The starting design was a 68-residue minibinder of three helices, set against a PilZ domain-containing protein from Massilia.

Target sequence: MGDNVFNEQRLTQRKLLKVKALVAVEGCAPITVKTVDVGANGMCIVSPDPIQVGANAQLRFDLFVDGSMTTIDVRGRASYCILSHGDFKVGFNFLNLNLSGMTQLAKFMK

Starting binder: SGLSRAEFRALLALFAENPSDESYRNFRRALREEARNPASGMTREELEEYERELEEFRRELREARRAQ

Folding the sequences together gives this model.
Amino acid sequence: MGDNVFNEQRLTQRKLLKVKALVAVEGCAPITVKTVDVGANGMCIVSPDPIQVGANAQLRFDLFVDGSMTTIDVRGRASYCILSHGDFKVGFNFLNLNLSGMTQLAKFMK
Amino acid sequence: SGLSRAEFRALLALFAENPSDESYRNFRRALREEARNPASGMTREELEEYERELEEFRRELREARRAQ
Repeated sequence: MGDNVFNEQRLTQRKLLKVKALVAVEGCAPITVKTVDVGANGMCIVSPDPIQVGANAQLRFDLFVDGSMTTIDVRGRASYCILSHGDFKVGFNFLNLNLSGMTQLAKFMK
Repeated sequence: SGLSRAEFRALLALFAENPSDESYRNFRRALREEARNPASGMTREELEEYERELEEFRRELREARRAQ
């Protein structure tokens, strides 16, 4: 047993994304949040308010890809919500990303 | 056409990062939805070719995982 901590839970690759985004939880007014990172299957955001795990929401955020800005609009489900530095880190899994969104995300992740 | 070969390869790479039944269904659904969009320019022949390639890619990944 070495003194190294192994992160053997290799998850999907994530890329830093630090932009403003909109999150509209079903039944609630939209809120502005800041993004943390994004990957093939979801993203992490920082919210001033907690979002219940399992909640469905509409997510809207911009990517800069191939020299231009593009907007991703996708449904997601909250998979975790953690208090962090006075705000809430919330993870979302994407539910029905369309082909255009998938393509832009694939280009962004390259 | 509505999806270039380079874009399709990038989508396959993204799928390979998390190849599950759900991600496969989402990818196939997205292809079929795009083909139904008259503005997309994707033909039935392109859809069929991409669906065959996706299914073969998925099968190859499943075989690789079983072989361990």

All structures and outcomes described here were computed, not measured.

The binder's first two helices lay against a target helix and its neighbouring loops. Binder residues Leu3, Ala30, Leu31 and Glu34 gathered around target Leu99, while Leu11 and Ala30 met target Met102. Binder Leu14 rested on target Ala40 and Ala106. Among the polar contacts, binder Glu7, Asn18 and Arg29 reached target Lys107, Asn41 and the Leu97 backbone, respectively. Each step modified the best design so far, called the template.

## Step 1: Glu17 and Leu31

Serine went in place of Glu17, which grazed target Thr12, Gln13 and Ala40, and lysine in place of Leu31, which touched target Leu99. The binder bearing both underperformed the template by a wide predicted margin. No reliable bound arrangement emerged. A charge beside the hydrophobic Leu99 may have been costly, but the replacements were not tested separately.

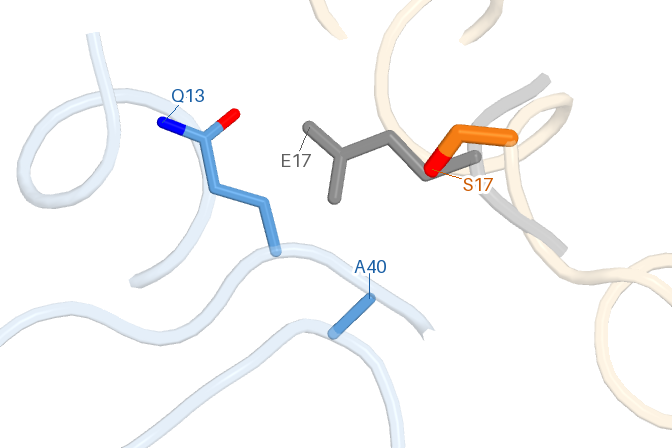
Serine (orange) in place of Glu17 (gray) near target Gln13 and Ala40 (blue), with the variant laid onto the earlier design's pose. In every panel, a dashed line is a polar contact in that particular model; the description keeps to bonds found in a majority of the models.

## Step 2: Leu14 and Arg29

Isoleucine in place of Leu14 came with alanine in place of Arg29. The leucine had touched target Ala40 and Ala106; the arginine had met target Asn96 and hydrogen-bonded to the Leu97 backbone. The pair made predicted binding much weaker. The binder could not be placed with confidence, so the cause might have been the altered hydrophobic shape, the missing hydrogen-bond donor, or both.

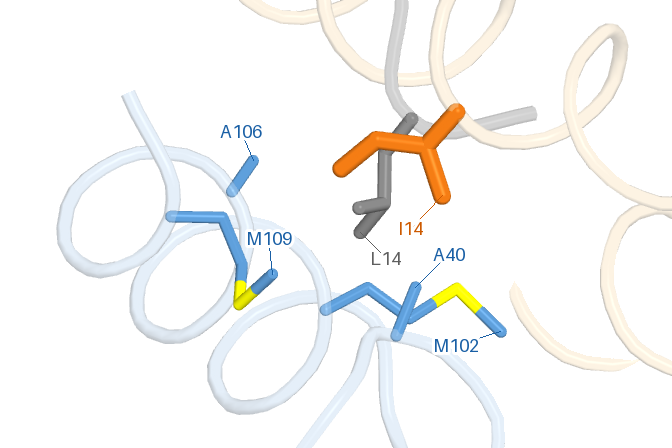
Isoleucine in place of Leu14, with target Ala40, Met102, Ala106 and Met109.

## Step 3: Leu11

Valine was tried in place of Leu11, a neighbour of target Met102. This left predicted affinity essentially as it was, and the template stood. Valine touched target Met102 and Thr103, binder Phe27 reached target Leu99, and binder Asn18 left target Asn41. The gains and loss may have offset each other.

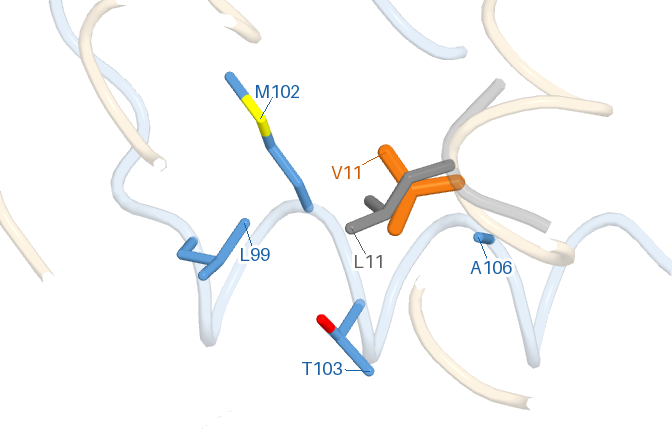
Valine in place of Leu11, with target Leu99, Met102, Thr103 and Ala106.

## Step 4: Arg29

Tryptophan went in place of Arg29, the partner of target Asn96 and the Leu97 backbone. This binder was predicted to perform like the template and was not kept. Tryptophan lay against target Asn98, while binder Asn26 took over the backbone hydrogen bond, perhaps compensating for the arginine. Binder Phe27 met target Met102 as Ala30 exchanged that contact for Asn98, and binder Glu7 lost its packing against target Lys107.

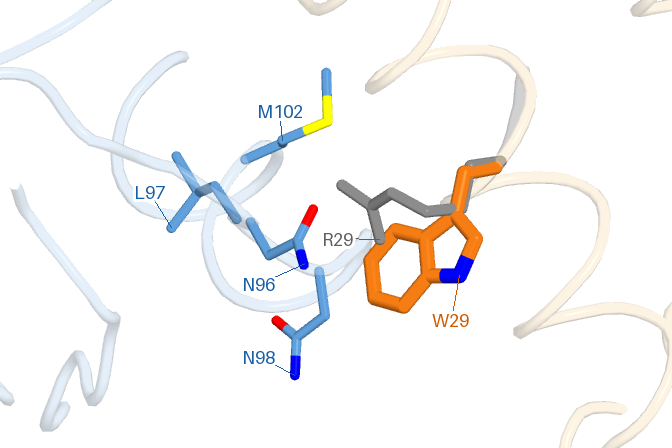
Tryptophan in place of Arg29, with target Asn96, Leu97, Asn98 and Met102.

## Step 5: Glu7

Aspartate in place of Glu7 shortened a side chain that lay against target Thr103 and Lys107 and formed a salt bridge with the latter. The replacement made predicted binding stronger and entered the template. Aspartate kept the bridge and the Thr103 contact; binder Leu11 also reached Thr103, although binder Asn18 left target Asn41. The shorter acid may have let the helices settle together while preserving the charge pair.

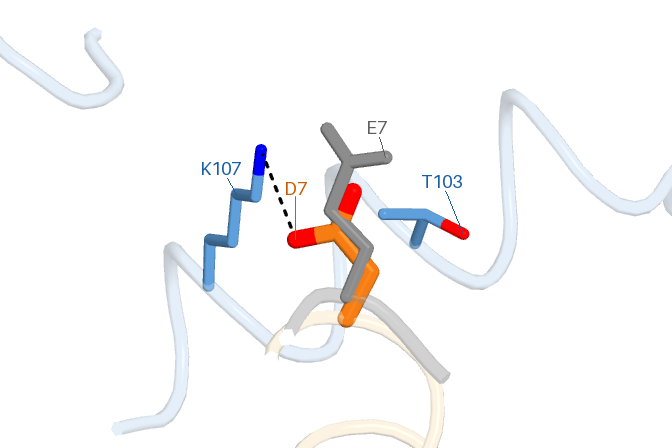
Aspartate in place of Glu7, with target Thr103 and Lys107.

## Step 6: Glu33

Leucine was put in place of Glu33, a second-helix residue with no lasting target contact. Predicted affinity weakened sharply. Leucine found no steady partner either, and binder Arg29 lost its hydrogen bond to the target Leu97 backbone. Lying one helical turn away, the acid may have been holding that arginine in position.

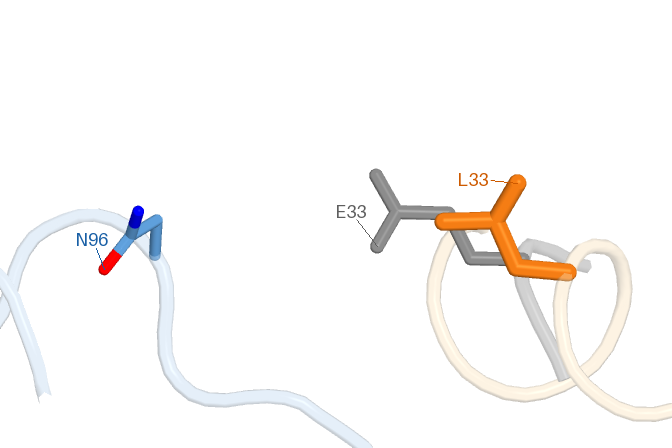
Leucine in place of Glu33, with target Asn96.

## Step 7: Ala10 and Glu17

Isoleucine went in place of Ala10, which brushed target Ala106, and glutamine in place of Glu17, which skimmed target Thr12, Gln13 and Met109. The modelled binder performed much like the template, which was retained. Isoleucine reached target Ala106, Lys107 and Lys110, glutamine only grazed Gln13, and binder Asn18 met target Thr12. The added contacts brought no evident net benefit.

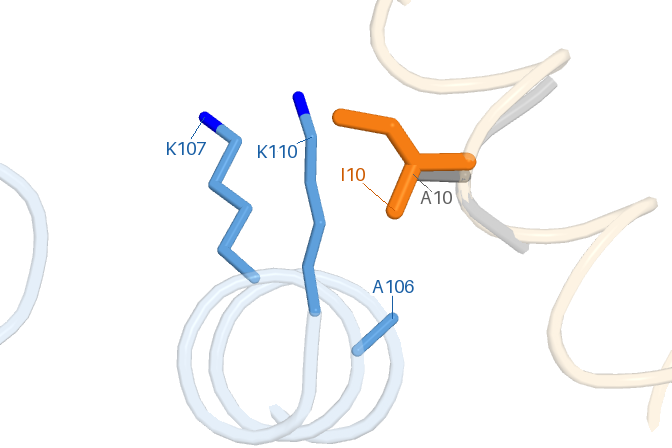
Isoleucine in place of Ala10, with target Ala106, Lys107 and Lys110.

## Step 8: Leu14 and Arg65

Phenylalanine in place of Leu14 accompanied histidine in place of Arg65. The leucine had nestled among target Ala40, Leu105, Ala106 and Met109; the third-helix arginine had no steady target partner. Together the replacements made expected binding weaker. The binder shifted, phenylalanine lacked the Leu105 contact, and binder His65 and Pro19 met target Val5 and Phe6, respectively. The ring may have been too bulky, though its effect was not isolated.

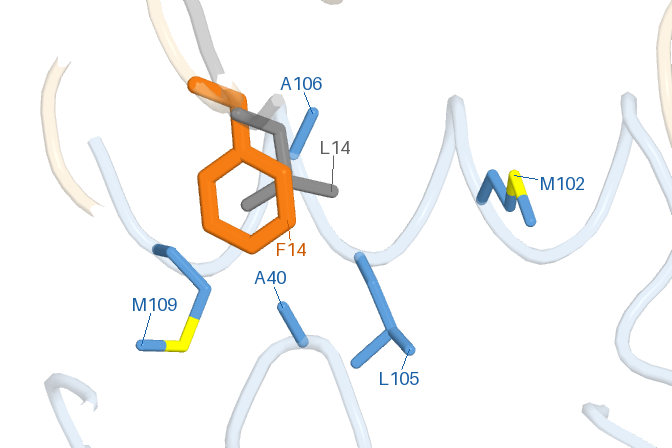
Phenylalanine in place of Leu14, with target Ala40, Met102, Leu105, Ala106 and Met109.

## Step 9: Asp7

Isoleucine was tried in place of Asp7, which touched target Thr103 and paired with Lys107. Computed affinity fell steeply. Isoleucine still touched Thr103 but could form no salt bridge, suggesting that the negative charge shared by aspartate and glutamate mattered more here than hydrophobic contact.

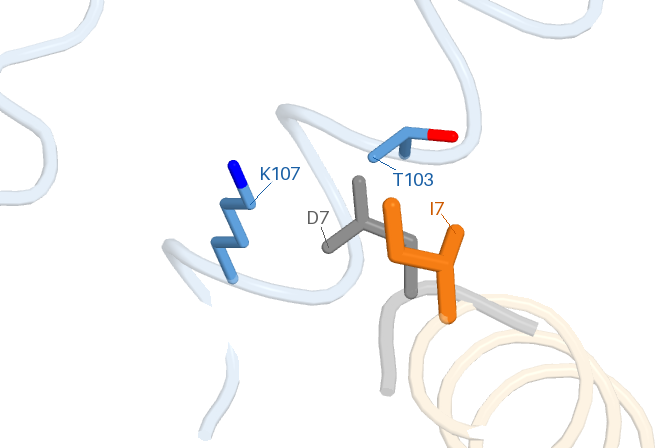
Isoleucine in place of Asp7, with target Thr103 and Lys107.

## Step 10: Glu34

Methionine went in place of Glu34, which leaned on target Leu99 from the second helix. The binder bearing it was predicted to fall far short of the template. Its position on the target was uncertain, leaving no contacts to explain the loss. A hydrophobic neighbour was apparently insufficient reason to remove the acid.

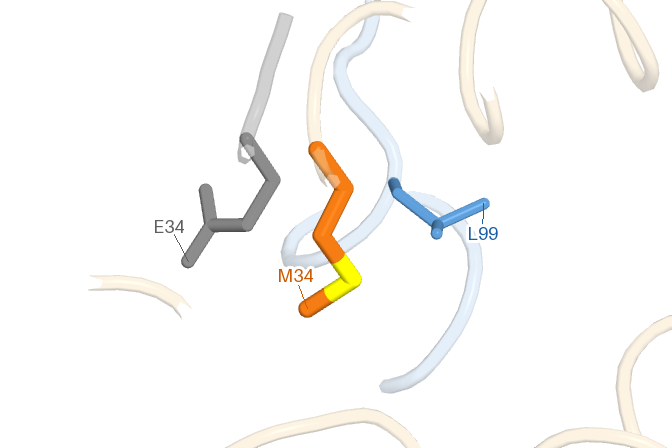
Methionine in place of Glu34, with target Leu99.

## Step 11: Glu33

Aspartate in place of Glu33 shortened a residue that made no persistent contact with the target. It made predicted binding little different, and glutamate stayed. Aspartate likewise had no steady target partner. Set beside the leucine result, this suggested that charge or polarity counted for more here than length.

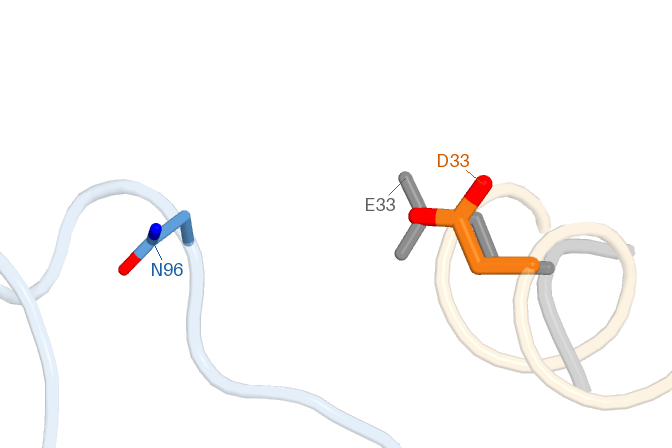
Aspartate in place of Glu33, with target Asn96.

## Step 12: Glu17 and Phe57

Leucine went in place of Glu17, only loosely in touch with target Thr12, Gln13 and Met109, and tyrosine in place of Phe57, a third-helix residue without a regular target contact. Predicted affinity improved, and both were carried forward. Leucine settled against target Gln13 and Met109, binder Asn18 regained target Asn41, and tyrosine stayed off the interface. Nonpolar packing on the methionine was a plausible cause, but a contribution from tyrosine could not be excluded.

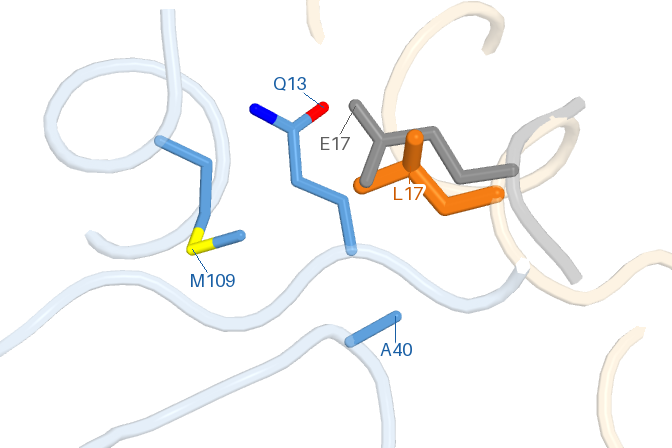
Leucine in place of Glu17, with target Gln13, Ala40 and Met109.

## Step 13: Leu11

Methionine was put in place of Leu11, which now touched target Leu99, Met102 and Thr103. In the prediction, this binder greatly underperformed the template. Methionine met the same residues, so the contacts did not explain the result. Ordering its more flexible chain may have carried a cost.

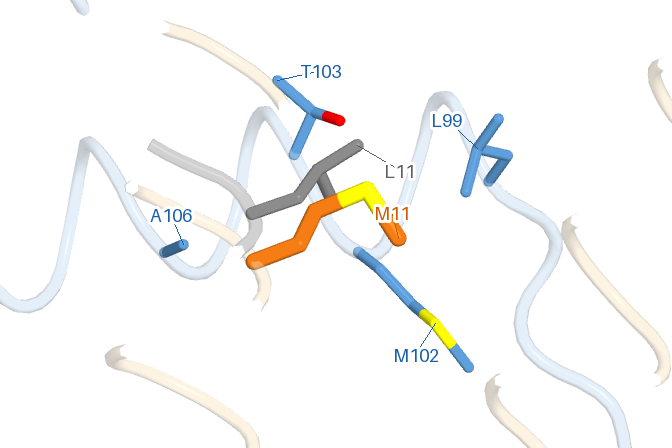
Methionine in place of Leu11, with target Leu99, Met102, Thr103 and Ala106.

## Step 14: Leu11

Phenylalanine in place of Leu11 presented an aromatic ring to the same target patch of Leu99, Met102 and Thr103. It made modelled binding far weaker. The ring missed Thr103 and binder Leu14 lost target Met109, although binder Phe27 gained target Met102. With valine tolerated earlier, the site seemed to prefer compact, branched aliphatic side chains.

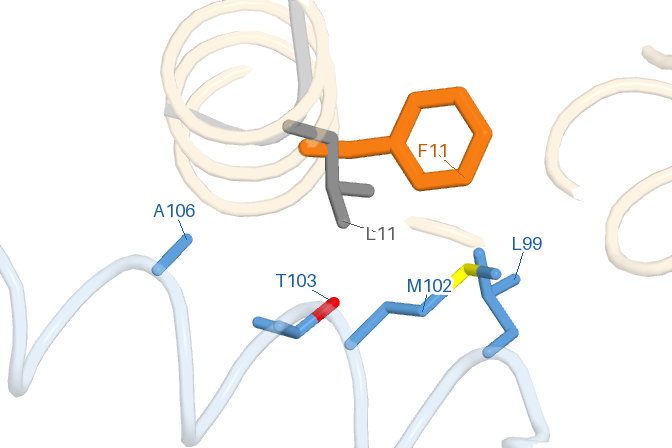
Phenylalanine in place of Leu11, with target Leu99, Met102, Thr103 and Ala106.

## Step 15: Asn18

Aspartate went in place of Asn18, a loop residue that rested against target Asn41 and hydrogen-bonded to it. Expected affinity rose, and this variant became the template. The hydrogen bond persisted without the close packing. A charged carboxylate may have been a better acceptor for the target's asparagine than the neutral amide had been.

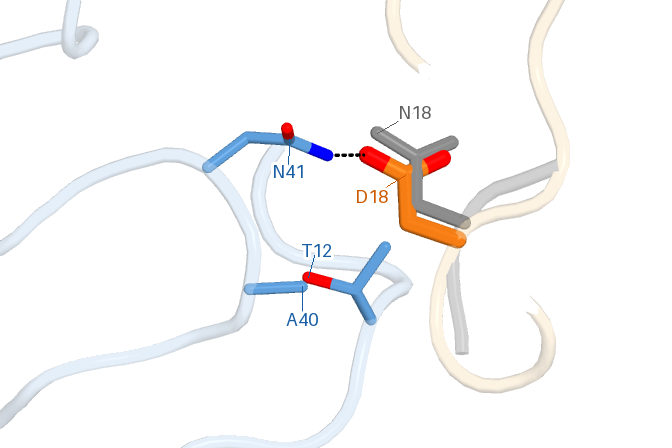
Aspartate in place of Asn18, with target Thr12, Ala40 and Asn41.

## Step 16: Ala10

Lysine was tried in place of Ala10, which scarcely reached target Ala106. The binder bearing it was predicted to perform far below the template. The new side chain lay against target Lys107. Because isoleucine had been tolerated here in a paired replacement, repulsion between like charges seemed a likelier cause than size.

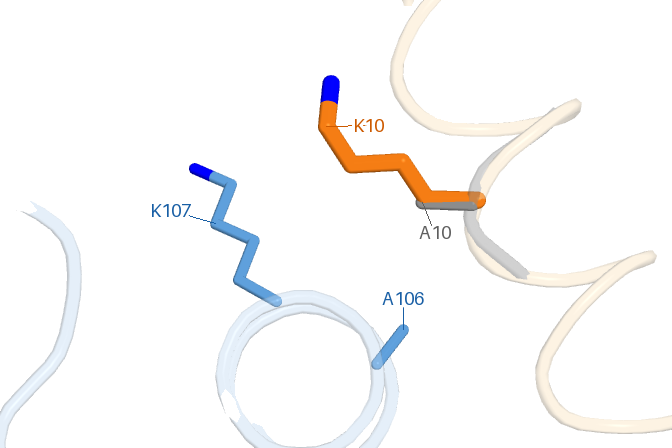
Lysine in place of Ala10, with target Ala106 and Lys107.

## The resulting design

The best design came from step 15 and was predicted to bind far better than the start, with a confidently modelled interface. It carried aspartate in place of Glu7, leucine in place of Glu17, aspartate in place of Asn18 and tyrosine in place of Phe57.

Final binder: SGLSRADFRALLALFALDPSDESYRNFRRALREEARNPASGMTREELEEYERELEEYRRELREARRAQ

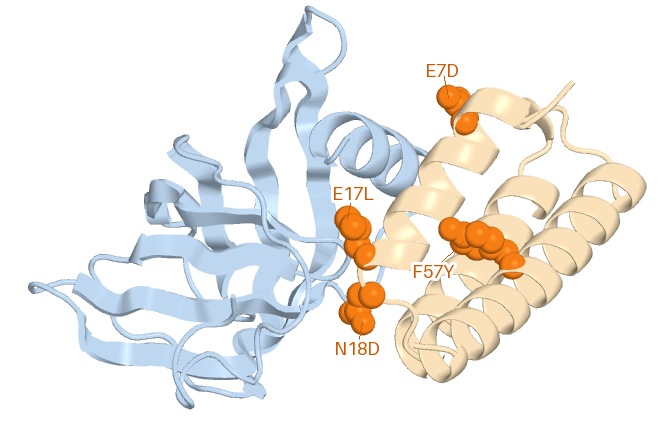
The final complex, with the target pale blue, the binder pale orange and side chains that differ from the start as orange spheres.

The predictions favored a hydrophobic centre with polar anchors around it. Binder Leu11 covered target Leu99, Met102 and Thr103, while Leu3, Ala30, Leu31 and Glu34 also surrounded Leu99. Binder Leu14 fitted among target Ala40, Met102, Leu105, Ala106 and Met109, and Leu17, introduced together with Tyr57, added cover on Met109. The preferred anchors were a short acid at binder position 7 for target Lys107, aspartate at 18 alongside Ser23 for target Asn41, and a hydrogen-bond donor such as Arg29 for the target Leu97 backbone.

The predictions also favored keeping acids at binder positions 33 and 34. They weighed against hydrophobic replacements at 7, 33 or 34, methionine or phenylalanine at 11, and a positive charge at 10. On the less certain evidence of paired replacements, they also discouraged reshaping Leu14 or putting a charge at position 31.